A glutamate sits in a short loop between two strands of dynein light chain roadblock, flanked by a serine, a glycine and an isoleucine. This protein was the target of an antibody Fv.

Target: MADVEETLKRIQSQKGVQGIIIVNSEGIPIKSTMDNATTAQYAGLMHQLVMKARSSVRDIDPQNDLTFLRVRCKKNEIMIAPDKDYILVVIQQPSD

Starting Fv: VH: QVQLLESGAELARPGASVKLSCKASGYDLDYYIFQWVRQRPGQGLEWIGAIAPGLQITRYSQKFKGKATLTADTSSSTASMQLSSLASEDSAVYYCAREDDSTDYWGQGTSVTVSS VL: DIQMTQSPSSLSASLGGKVTITCKANQDIQNSVAWYQHKPGKGPRLLIYYATDLESGISSRFSGSGSGRDYSFSISNLEPEDAATYYCLQKSNPPRTFGGGTKLEIK

Predicted structure:
Amino acid sequence: MADVEETLKRIQSQKGVQGIIIVNSEGIPIKSTMDNATTAQYAGLMHQLVMKARSSVRDIDPQNDLTFLRVRCKKNEIMIAPDKDYILVVIQQPSD
Amino acid sequence: QVQLLESGAELARPGASVKLSCKASGYDLDYYIFQWVRQRPGQGLEWIGAIAPGLQITRYSQKFKGKATLTADTSSSTASMQLSSLASEDSAVYYCAREDDSTDYWGQGTSVTVSS
Amino acid sequence: DIQMTQSPSSLSASLGGKVTITCKANQDIQNSVAWYQHKPGKGPRLLIYYATDLESGISSRFSGSGSGRDYSFSISNLEPEDAATYYCLQKSNPPRTFGGGTKLEIK
Repeated sequence: MADVEETLKRIQSQKGVQGIIIVNSEGIPIKSTMDNATTAQYAGLMHQLVMKARSSVRDIDPQNDLTFLRVRCKKNEIMIAPDKDYILVVIQQPSD
Repeated sequence: QVQLLESGAELARPGASVKLSCKASGYDLDYYIFQWVRQRPGQGLEWIGAIAPGLQITRYSQKFKGKATLTADTSSSTASMQLSSLASEDSAVYYCAREDDSTDYWGQGTSVTVSS
Repeated sequence: DIQMTQSPSSLSASLGGKVTITCKANQDIQNSVAWYQHKPGKGPRLLIYYATDLESGISSRFSGSGSGRDYSFSISNLEPEDAATYYCLQKSNPPRTFGGGTKLEIK
């Protein structure tokens, strides 16, 4: 496994990244570059969203699995990558 | 290779407290979640709680709120569980586990015996 | 708390045979179930995660299936070392909850 700290630093340095949160399969935040209140809010809500997306992908095709979810919003973009029992959540400015 | 070294067997009297430890060699605790599970004699496995040391977040099964207290000390690479107000039903083998994105690591278990 | 109903509670089978164990959750757990082997004096051993995925280093004789609330675990071509207690564990919502366990004896 790659060093989580190095990965967080690399992604945080990319243009437009506002924050990074790592969450486990139960919605417990493990690590975050953001304040506690924001971390708790994103971790809980994004965990519920990605769990549903992941199960929907598997239910449609049992040979498939979600690798990436992008939620483009009016004010930001939320990128979510599941990895086994962990979920990486990146909050960034819209690409446009 | 990850190894979780659990503390040795404990013998306690009713009403006492014990502190169990789980040392995670060679790893920074701030990047992992540690879980605690027990098995009473003749019973199945019970989940007790979890700690995410990097954010100082703990979660407990409702049954173990007030009974178990989870802590972690990054400088010693040790996750700990204190069991308070011990009763005979707390006699069990207690396991720690480290959750990882690539695998699941478990200790060998610590026996706690509570006797009058 | 999510309740996991595991059946059967005990099971006896012959070498070379196949067994199947089931777990039913009281709500949709979205494939977030793991299967563990537990032998006395040792920590539990992860066999299957995310309902169907085989853990690294685990024999393909072990398999998992299911979706929604209903999940199954099977061991084919039984060997003597398969004698153990097996548990399902849901990881969908805290607190994590185990099934009641299935003690497998090999005749």

All structures and binding changes were computed, and none was measured experimentally. Residues were numbered sequentially along each chain. Each mutant was made from, and compared with, the best design up to that point, called the working design.

## Mutant 1

Binding-wise, the light-chain Pro94Arg + Arg96Gln mutant was predicted to be severely impaired. In CDR-L3, Arg96 had formed a salt bridge with target Glu26, which Pro94 grazed. No reliable complex emerged. Glutamine lacks the charge for that bridge, although either substitution could have been responsible.

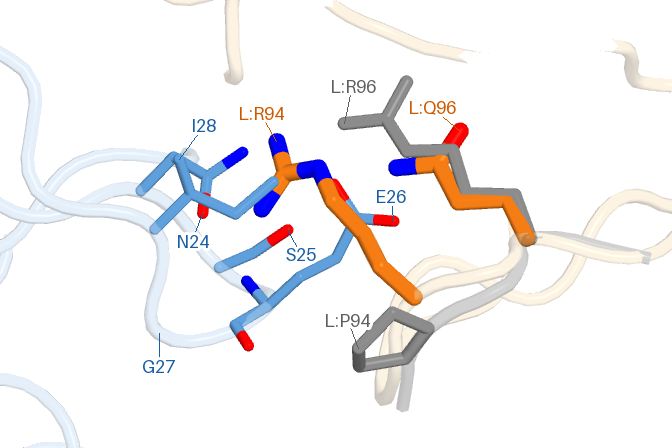
Light-chain Pro94Arg + Arg96Gln overlaid on the earlier pose near target Glu26, with old side chains gray, new ones orange and target residues blue. Throughout, dashed lines are the polar contacts of just the one model drawn; the text counts only contacts that most of the models share.

## Mutant 2

Light-chain Tyr50Glu + Arg96Lys greatly weakened predicted binding. Tyr50 in CDR-L2 had rested against target Arg54 and Arg58. Glutamate offered these a complementary charge, and lysine kept a positive charge for target Glu26, yet the model found no dependable pose. Charge matching alone appeared insufficient.

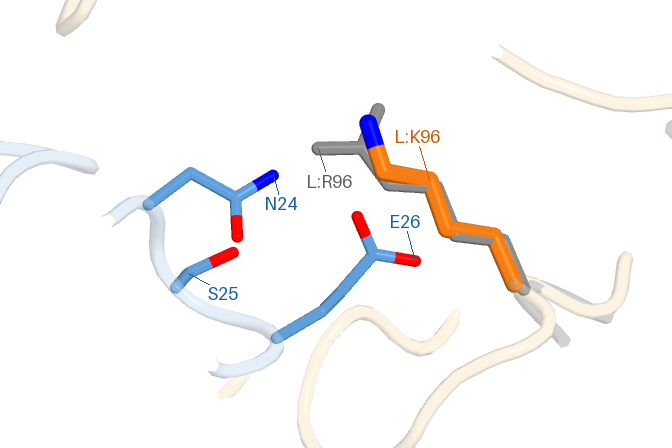
Light-chain Arg96Lys overlaid on the earlier pose near target Asn24, Ser25 and Glu26.

## Mutant 3

Following heavy-chain Ala52Phe, the complex was predicted to be much less stable. This CDR-H2 alanine had lightly touched target Ile28, Pro29 and Ile30. The mutant could not be placed with confidence, suggesting too little room for a ring.

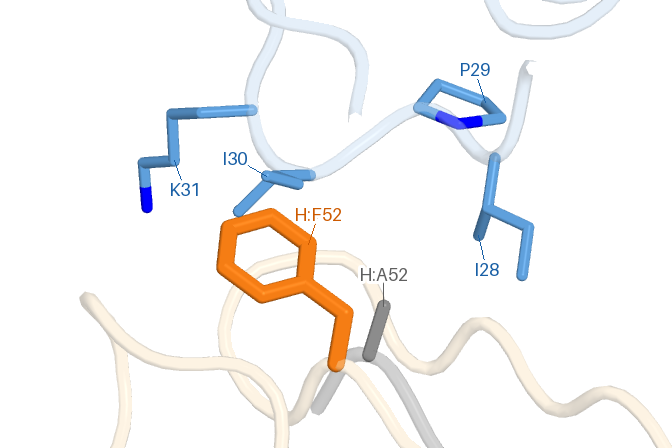
Heavy-chain Ala52Phe overlaid on the earlier pose near target Ile28, Pro29 and Ile30.

## Mutant 4

Light-chain Arg96His brought a large predicted loss of binding, leaving no trustworthy pose. Histidine is shorter than arginine and mostly neutral. Together with the glutamine and lysine mutants, this suggested that target Glu26 favored arginine's reach and charged guanidinium group.

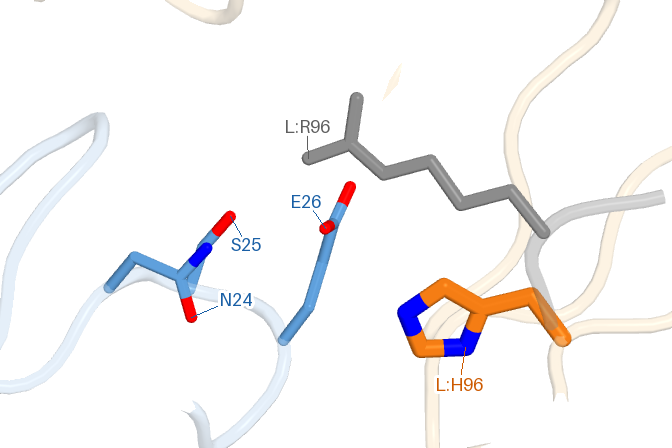
Light-chain Arg96His beside target Asn24, Ser25 and Glu26.

## Mutant 5

Binding-wise, the heavy-chain Tyr31Asp + Glu99Asp mutant was predicted to be about unchanged. Tyr31 in CDR-H1 had contacted target Val4, Glu5 and Lys31, hydrogen-bonding to Glu5. Aspartate bridged to Lys31 but lay near the like-charged Glu5. In CDR-H3, position 99 lost its contact with target Tyr86, while light-chain Tyr50 gained a backbone hydrogen bond to target Arg58. These changes may have offset one another.

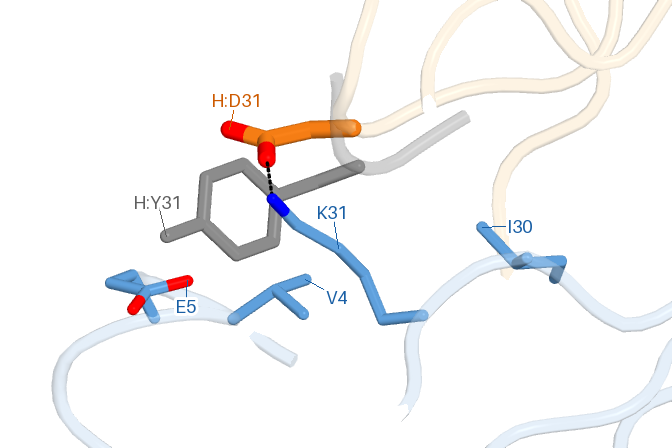
Heavy-chain Tyr31Asp beside target Val4, Glu5 and Lys31.

## Mutant 6

Light-chain Tyr50Asn sharply weakened predicted binding, and no credible complex was obtained. Like the earlier glutamate, asparagine removed the ring lying against target Arg54 and Arg58. An aromatic face, which can stack with arginine, was probably needed here.

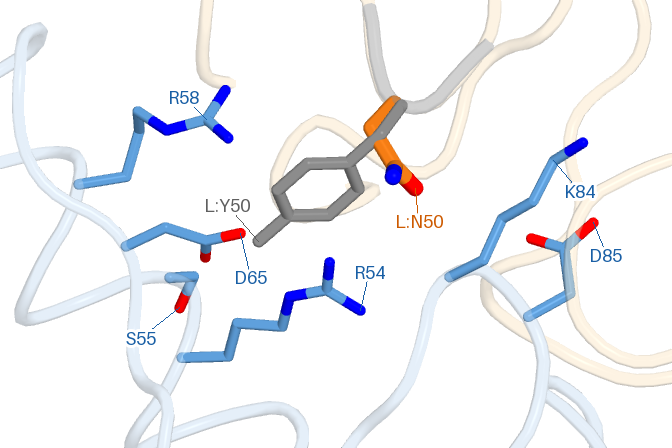
Light-chain Tyr50Asn overlaid on the earlier pose near target Arg54 and Arg58.

## Mutant 7

Following heavy-chain Tyr32Phe + light-chain Tyr49Gly, the modelled complex was about equally stable. Position 32 in CDR-H1 exchanged packing against target Met1 for a glancing contact with Ile30, and framework position 49 no longer reached target Lys84. Heavy-chain Tyr31 also lost its hydrogen bond to target Glu5. These contacts seemed dispensable.

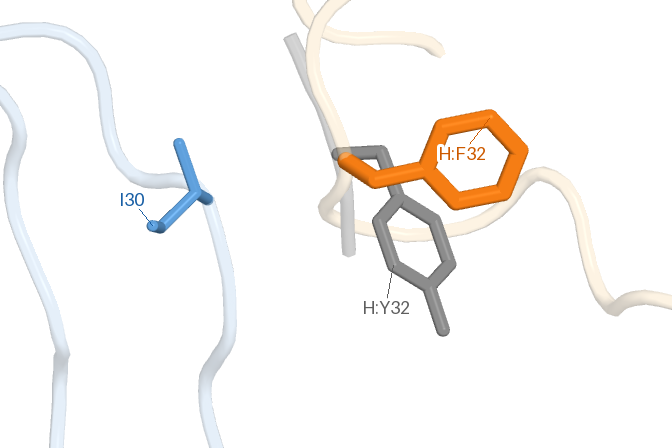
Heavy-chain Tyr32Phe near target Ile30, with the old binder overlaid on the new pose.

## Mutant 8

Heavy-chain Tyr31Trp made no clear difference to predicted binding. The larger ring reached target Leu8 and Ile22 as well as Val4, Glu5 and Lys31, but gave up the Glu5 hydrogen bond. Heavy-chain Tyr32 left target Met1, and light-chain Tyr50 gained a hydrogen bond to the target Arg54 backbone. Broader packing apparently only balanced the losses.

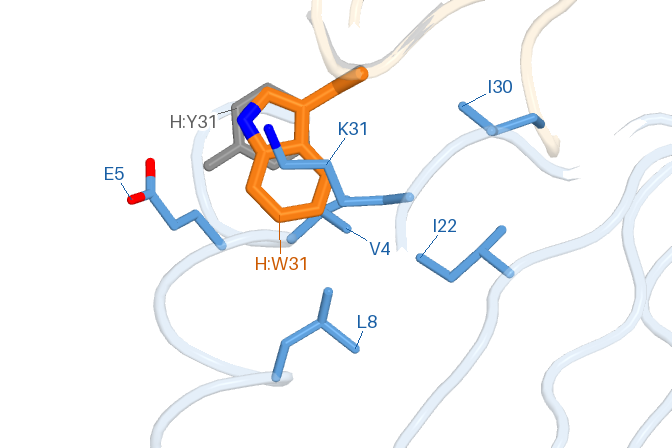
Heavy-chain Tyr31Trp among target Val4, Glu5, Leu8, Ile22 and Lys31.

## Mutant 9

Binding-wise, the heavy-chain Tyr31Trp + Ile33Val mutant was predicted to be improved. Tryptophan packed as it had alone. The smaller valine kept target Asn24 and Ile30 but released Ile28, and heavy-chain Gln35 gained a hydrogen bond to target Glu26. Since tryptophan alone had been neutral, valine, by itself or with tryptophan, may have let CDR-H1 settle more closely. This became the working design.

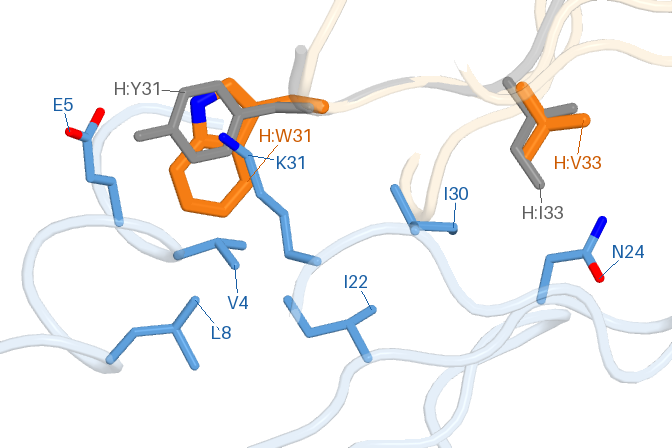
Heavy-chain Tyr31Trp + Ile33Val beside target Leu8, Ile22, Asn24 and Ile30.

## Mutant 10

Heavy-chain Asp30Leu + Glu99Lys greatly weakened predicted binding. Asp30 in CDR-H1 had brushed target Ile30 and Lys31, while Glu99 made a backbone hydrogen bond to target Tyr86 and lay near Asp85. Lysine might have relieved that like-charge pairing, yet no reliable pose remained. The contacts did not explain why.

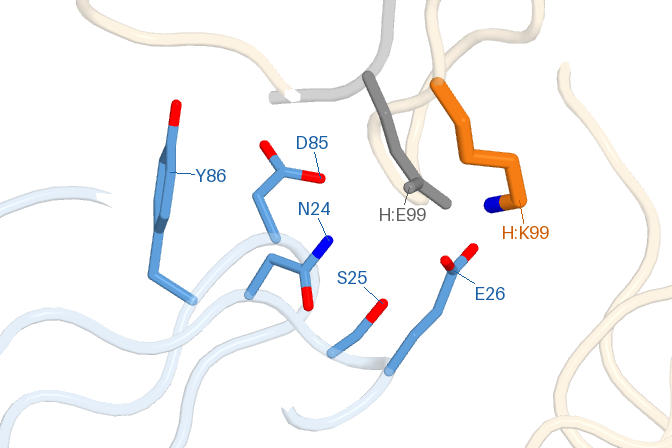
Heavy-chain Glu99Lys near target Glu26, Asp85 and Tyr86.

## Mutant 11

Following heavy-chain Trp31Arg + light-chain Ser32Met, the complex was predicted to be less stable. Arginine traded the ring's packing for a salt bridge to target Glu5, close to the like-charged Lys31. Methionine in CDR-L1 met target Asp85, whereas serine had grazed Met51. The pose shifted, bringing CDR-H2 onto target Asn36 and breaking contacts with Asn24, Glu26 and Ile30. Either substitution could have caused the shift.

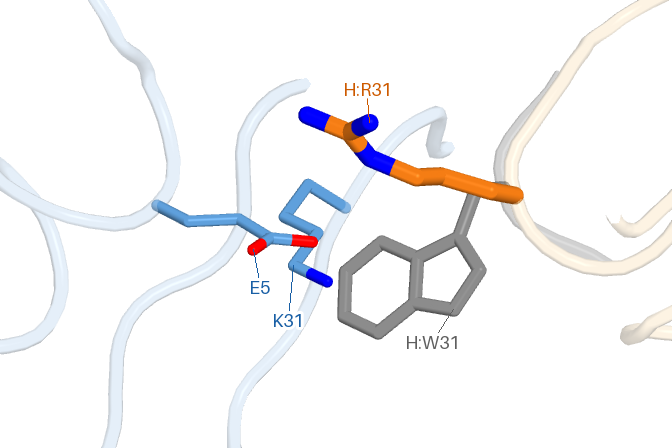
Heavy-chain Trp31Arg near target Glu5 and Lys31, with the old binder overlaid on the new pose.

## Mutant 12

Heavy-chain Trp31Glu + Asp100Ile lowered predicted affinity. Glutamate forfeited the ring's packing and approached the like-charged target Glu5, while position 100 in CDR-H3 lost target Met1. Because aspartate at 31 had been tolerated in another pairing, the acidic charge could not be singled out as the cause.

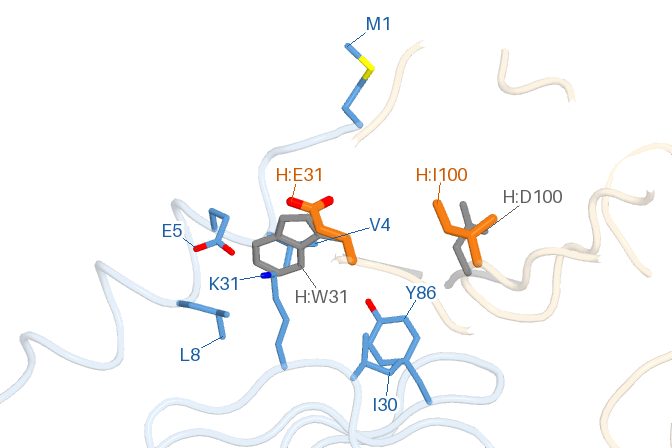
Heavy-chain Trp31Glu + Asp100Ile near target Met1, Val4, Glu5 and Lys31.

## Mutant 13

Binding-wise, the light-chain Ser92Val mutant was predicted to be improved. Serine had only skimmed target His47 and Gln48, whereas valine made a backbone hydrogen bond to His47. Light-chain Pro94 now packed against target Glu26 and Ile28, although light-chain Lys91 lost its salt bridge to target Asp85. The branched side chain may have reseated CDR-L3. Val92 was carried forward.

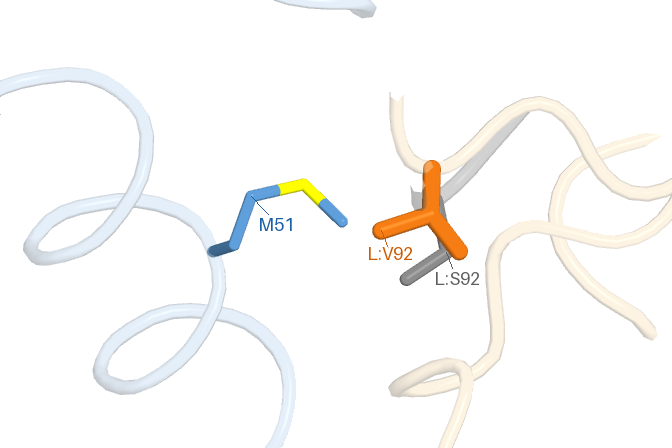
Light-chain Ser92Val near target Met51.

## Mutant 14

Heavy-chain Glu99Asp + light-chain Tyr50Phe strengthened predicted binding. Glu99 had lain near the acidic target Glu26 and Asp85, and the shorter aspartate withdrew from both. Heavy-chain Asp100 gained a hydrogen bond to target Asn24, and heavy-chain Asp101 engaged target Ser25 and Asp85. Phenylalanine preserved the packing against target Arg54 and Arg58. Reduced repulsion was a plausible cause, but neither substitution was tested alone. Both entered the working design.

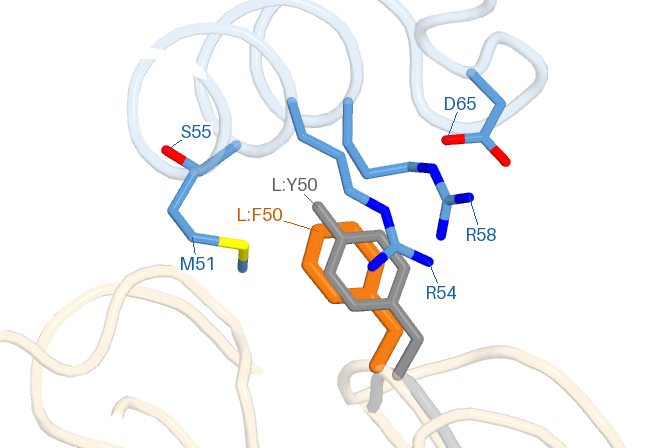
Light-chain Tyr50Phe beside target Arg54 and Arg58.

## Mutant 15

Following heavy-chain Trp31Tyr + light-chain Asn31Arg, the modelled complex was about equally stable. Tyrosine recovered the hydrogen bond to target Glu5 but lost Leu8 and Ile22. In CDR-L1, arginine replaced a hydrogen bond to target Asp59 with a salt bridge, while approaching the like-charged Arg58. Heavy-chain Asp100 lost its bond to target Asn24. Gains and losses seemingly cancelled.

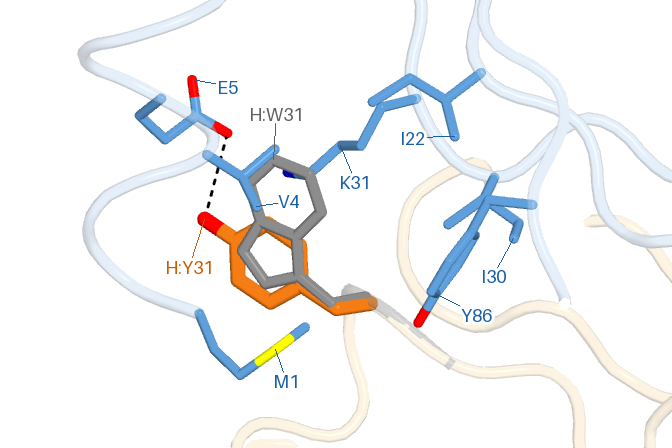
Heavy-chain Trp31Tyr beside target Val4, Glu5 and Lys31.

## Mutant 16

Heavy-chain Asp101Gly + light-chain Phe50Tyr reduced predicted affinity. Asp101 in CDR-H3 had formed a salt bridge with target Arg54 and backbone hydrogen bonds to Ser25 and Asp85. Glycine kept only faint contacts, and heavy-chain Asp100 lost target Asn24 and Asp85. Tyrosine packed as phenylalanine had, which pointed toward the glycine.

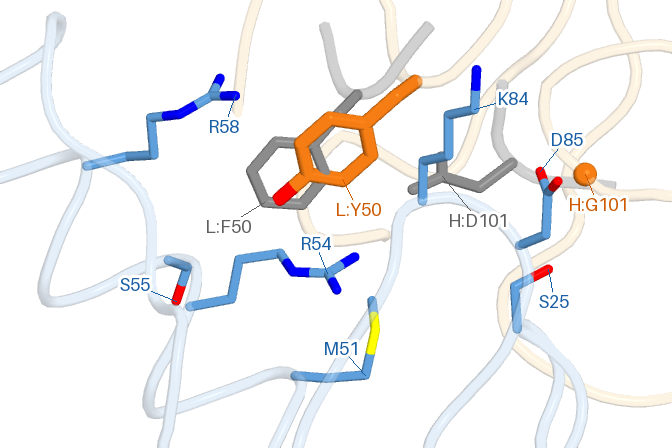
Heavy-chain Asp101Gly + light-chain Phe50Tyr near target Ser25, Arg54, Arg58 and Asp85.

## Mutant 17

Binding-wise, the light-chain Thr52Gln + Val92Asp mutant was predicted to be impaired. Glutamine in CDR-L2 replaced a hydrogen bond to target Arg58 with packing and reached the target Pro62 backbone. Aspartate lost the bond to target His47 and grazed Glu26, a potentially unfavorable neighbor for an acid. Heavy-chain Asp100 again released target Asn24. The two substitutions' effects could not be separated.

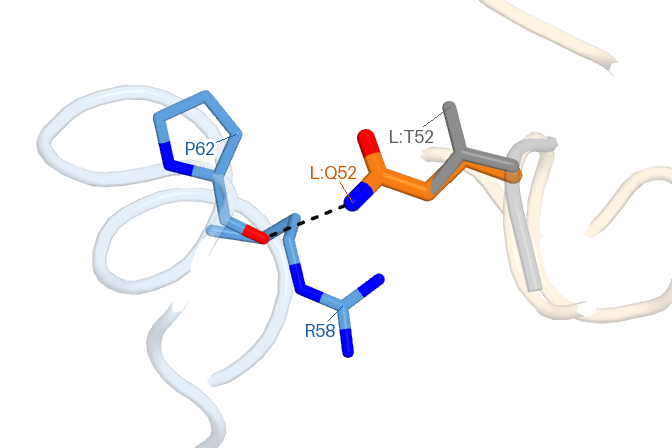
Light-chain Thr52Gln beside target Arg58 and Pro62.

## Mutant 18

Heavy-chain Asp101Gly alone weakened predicted binding. The salt bridge to target Arg54 and the backbone bonds disappeared, along with heavy-chain Asp100's contacts to target Asn24 and Asp85. Glycine thus sufficed for a loss, probably by removing the charge and loosening CDR-H3.

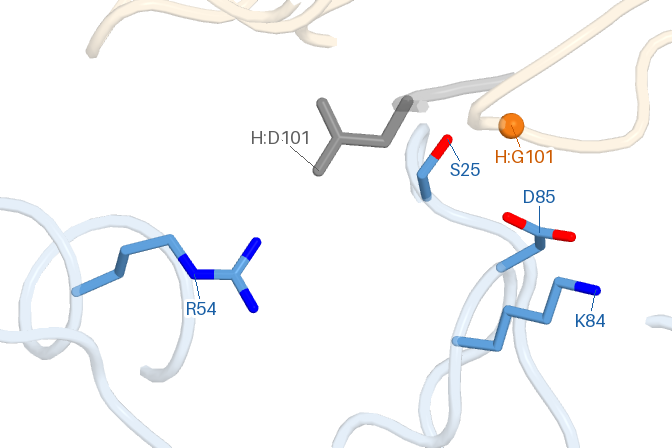
Heavy-chain Asp101Gly near target Ser25, Arg54 and Asp85.

## Final design and site preferences

Mutant 14 was the best design, with a confidently modelled interface and predicted binding far stronger than at the start. It carried heavy-chain Tyr31Trp + Ile33Val + Glu99Asp and light-chain Tyr50Phe + Ser92Val.

Final Fv: VH: QVQLLESGAELARPGASVKLSCKASGYDLDWYVFQWVRQRPGQGLEWIGAIAPGLQITRYSQKFKGKATLTADTSSSTASMQLSSLASEDSAVYYCARDDDSTDYWGQGTSVTVSS VL: DIQMTQSPSSLSASLGGKVTITCKANQDIQNSVAWYQHKPGKGPRLLIYFATDLESGISSRFSGSGSGRDYSFSISNLEPEDAATYYCLQKVNPPRTFGGGTKLEIK

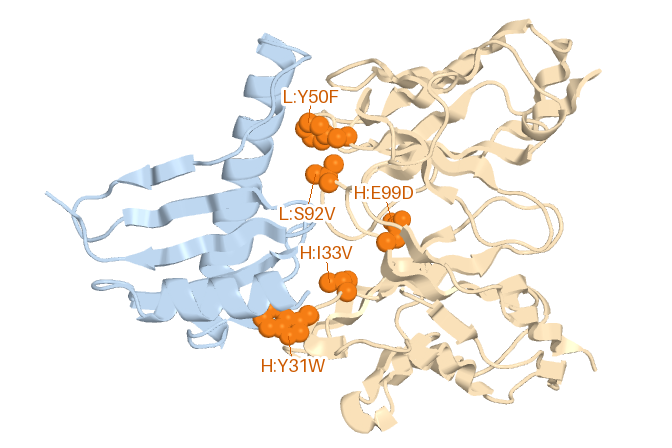
The final complex, with the target pale blue, the binder pale orange and side chains differing from the start as orange spheres.

The predictions favored arginine at light-chain 96, facing target Glu26, and an aromatic ring at light-chain 50, against target Arg54 and Arg58. They also favored aspartate at heavy-chain 101, bridging to target Arg54 within a CDR-H3 hydrogen-bonded to Asn24, Ser25 and Asp85. Valine suited light-chain 92, near target His47. Compact side chains suited heavy-chain 33 and 52, beside target Ile28 to Ile30. Heavy-chain 31 was more permissive, with tryptophan and tyrosine faring similarly.

The predictions argued against bulk at heavy-chain 52, glycine at heavy-chain 101, and loss of either the light-chain 50 ring or the light-chain 96 arginine. New salt bridges at heavy-chain or light-chain 31, tested only in paired substitutions, came with no predicted gain, perhaps because each also placed the charge beside a like-charged target residue.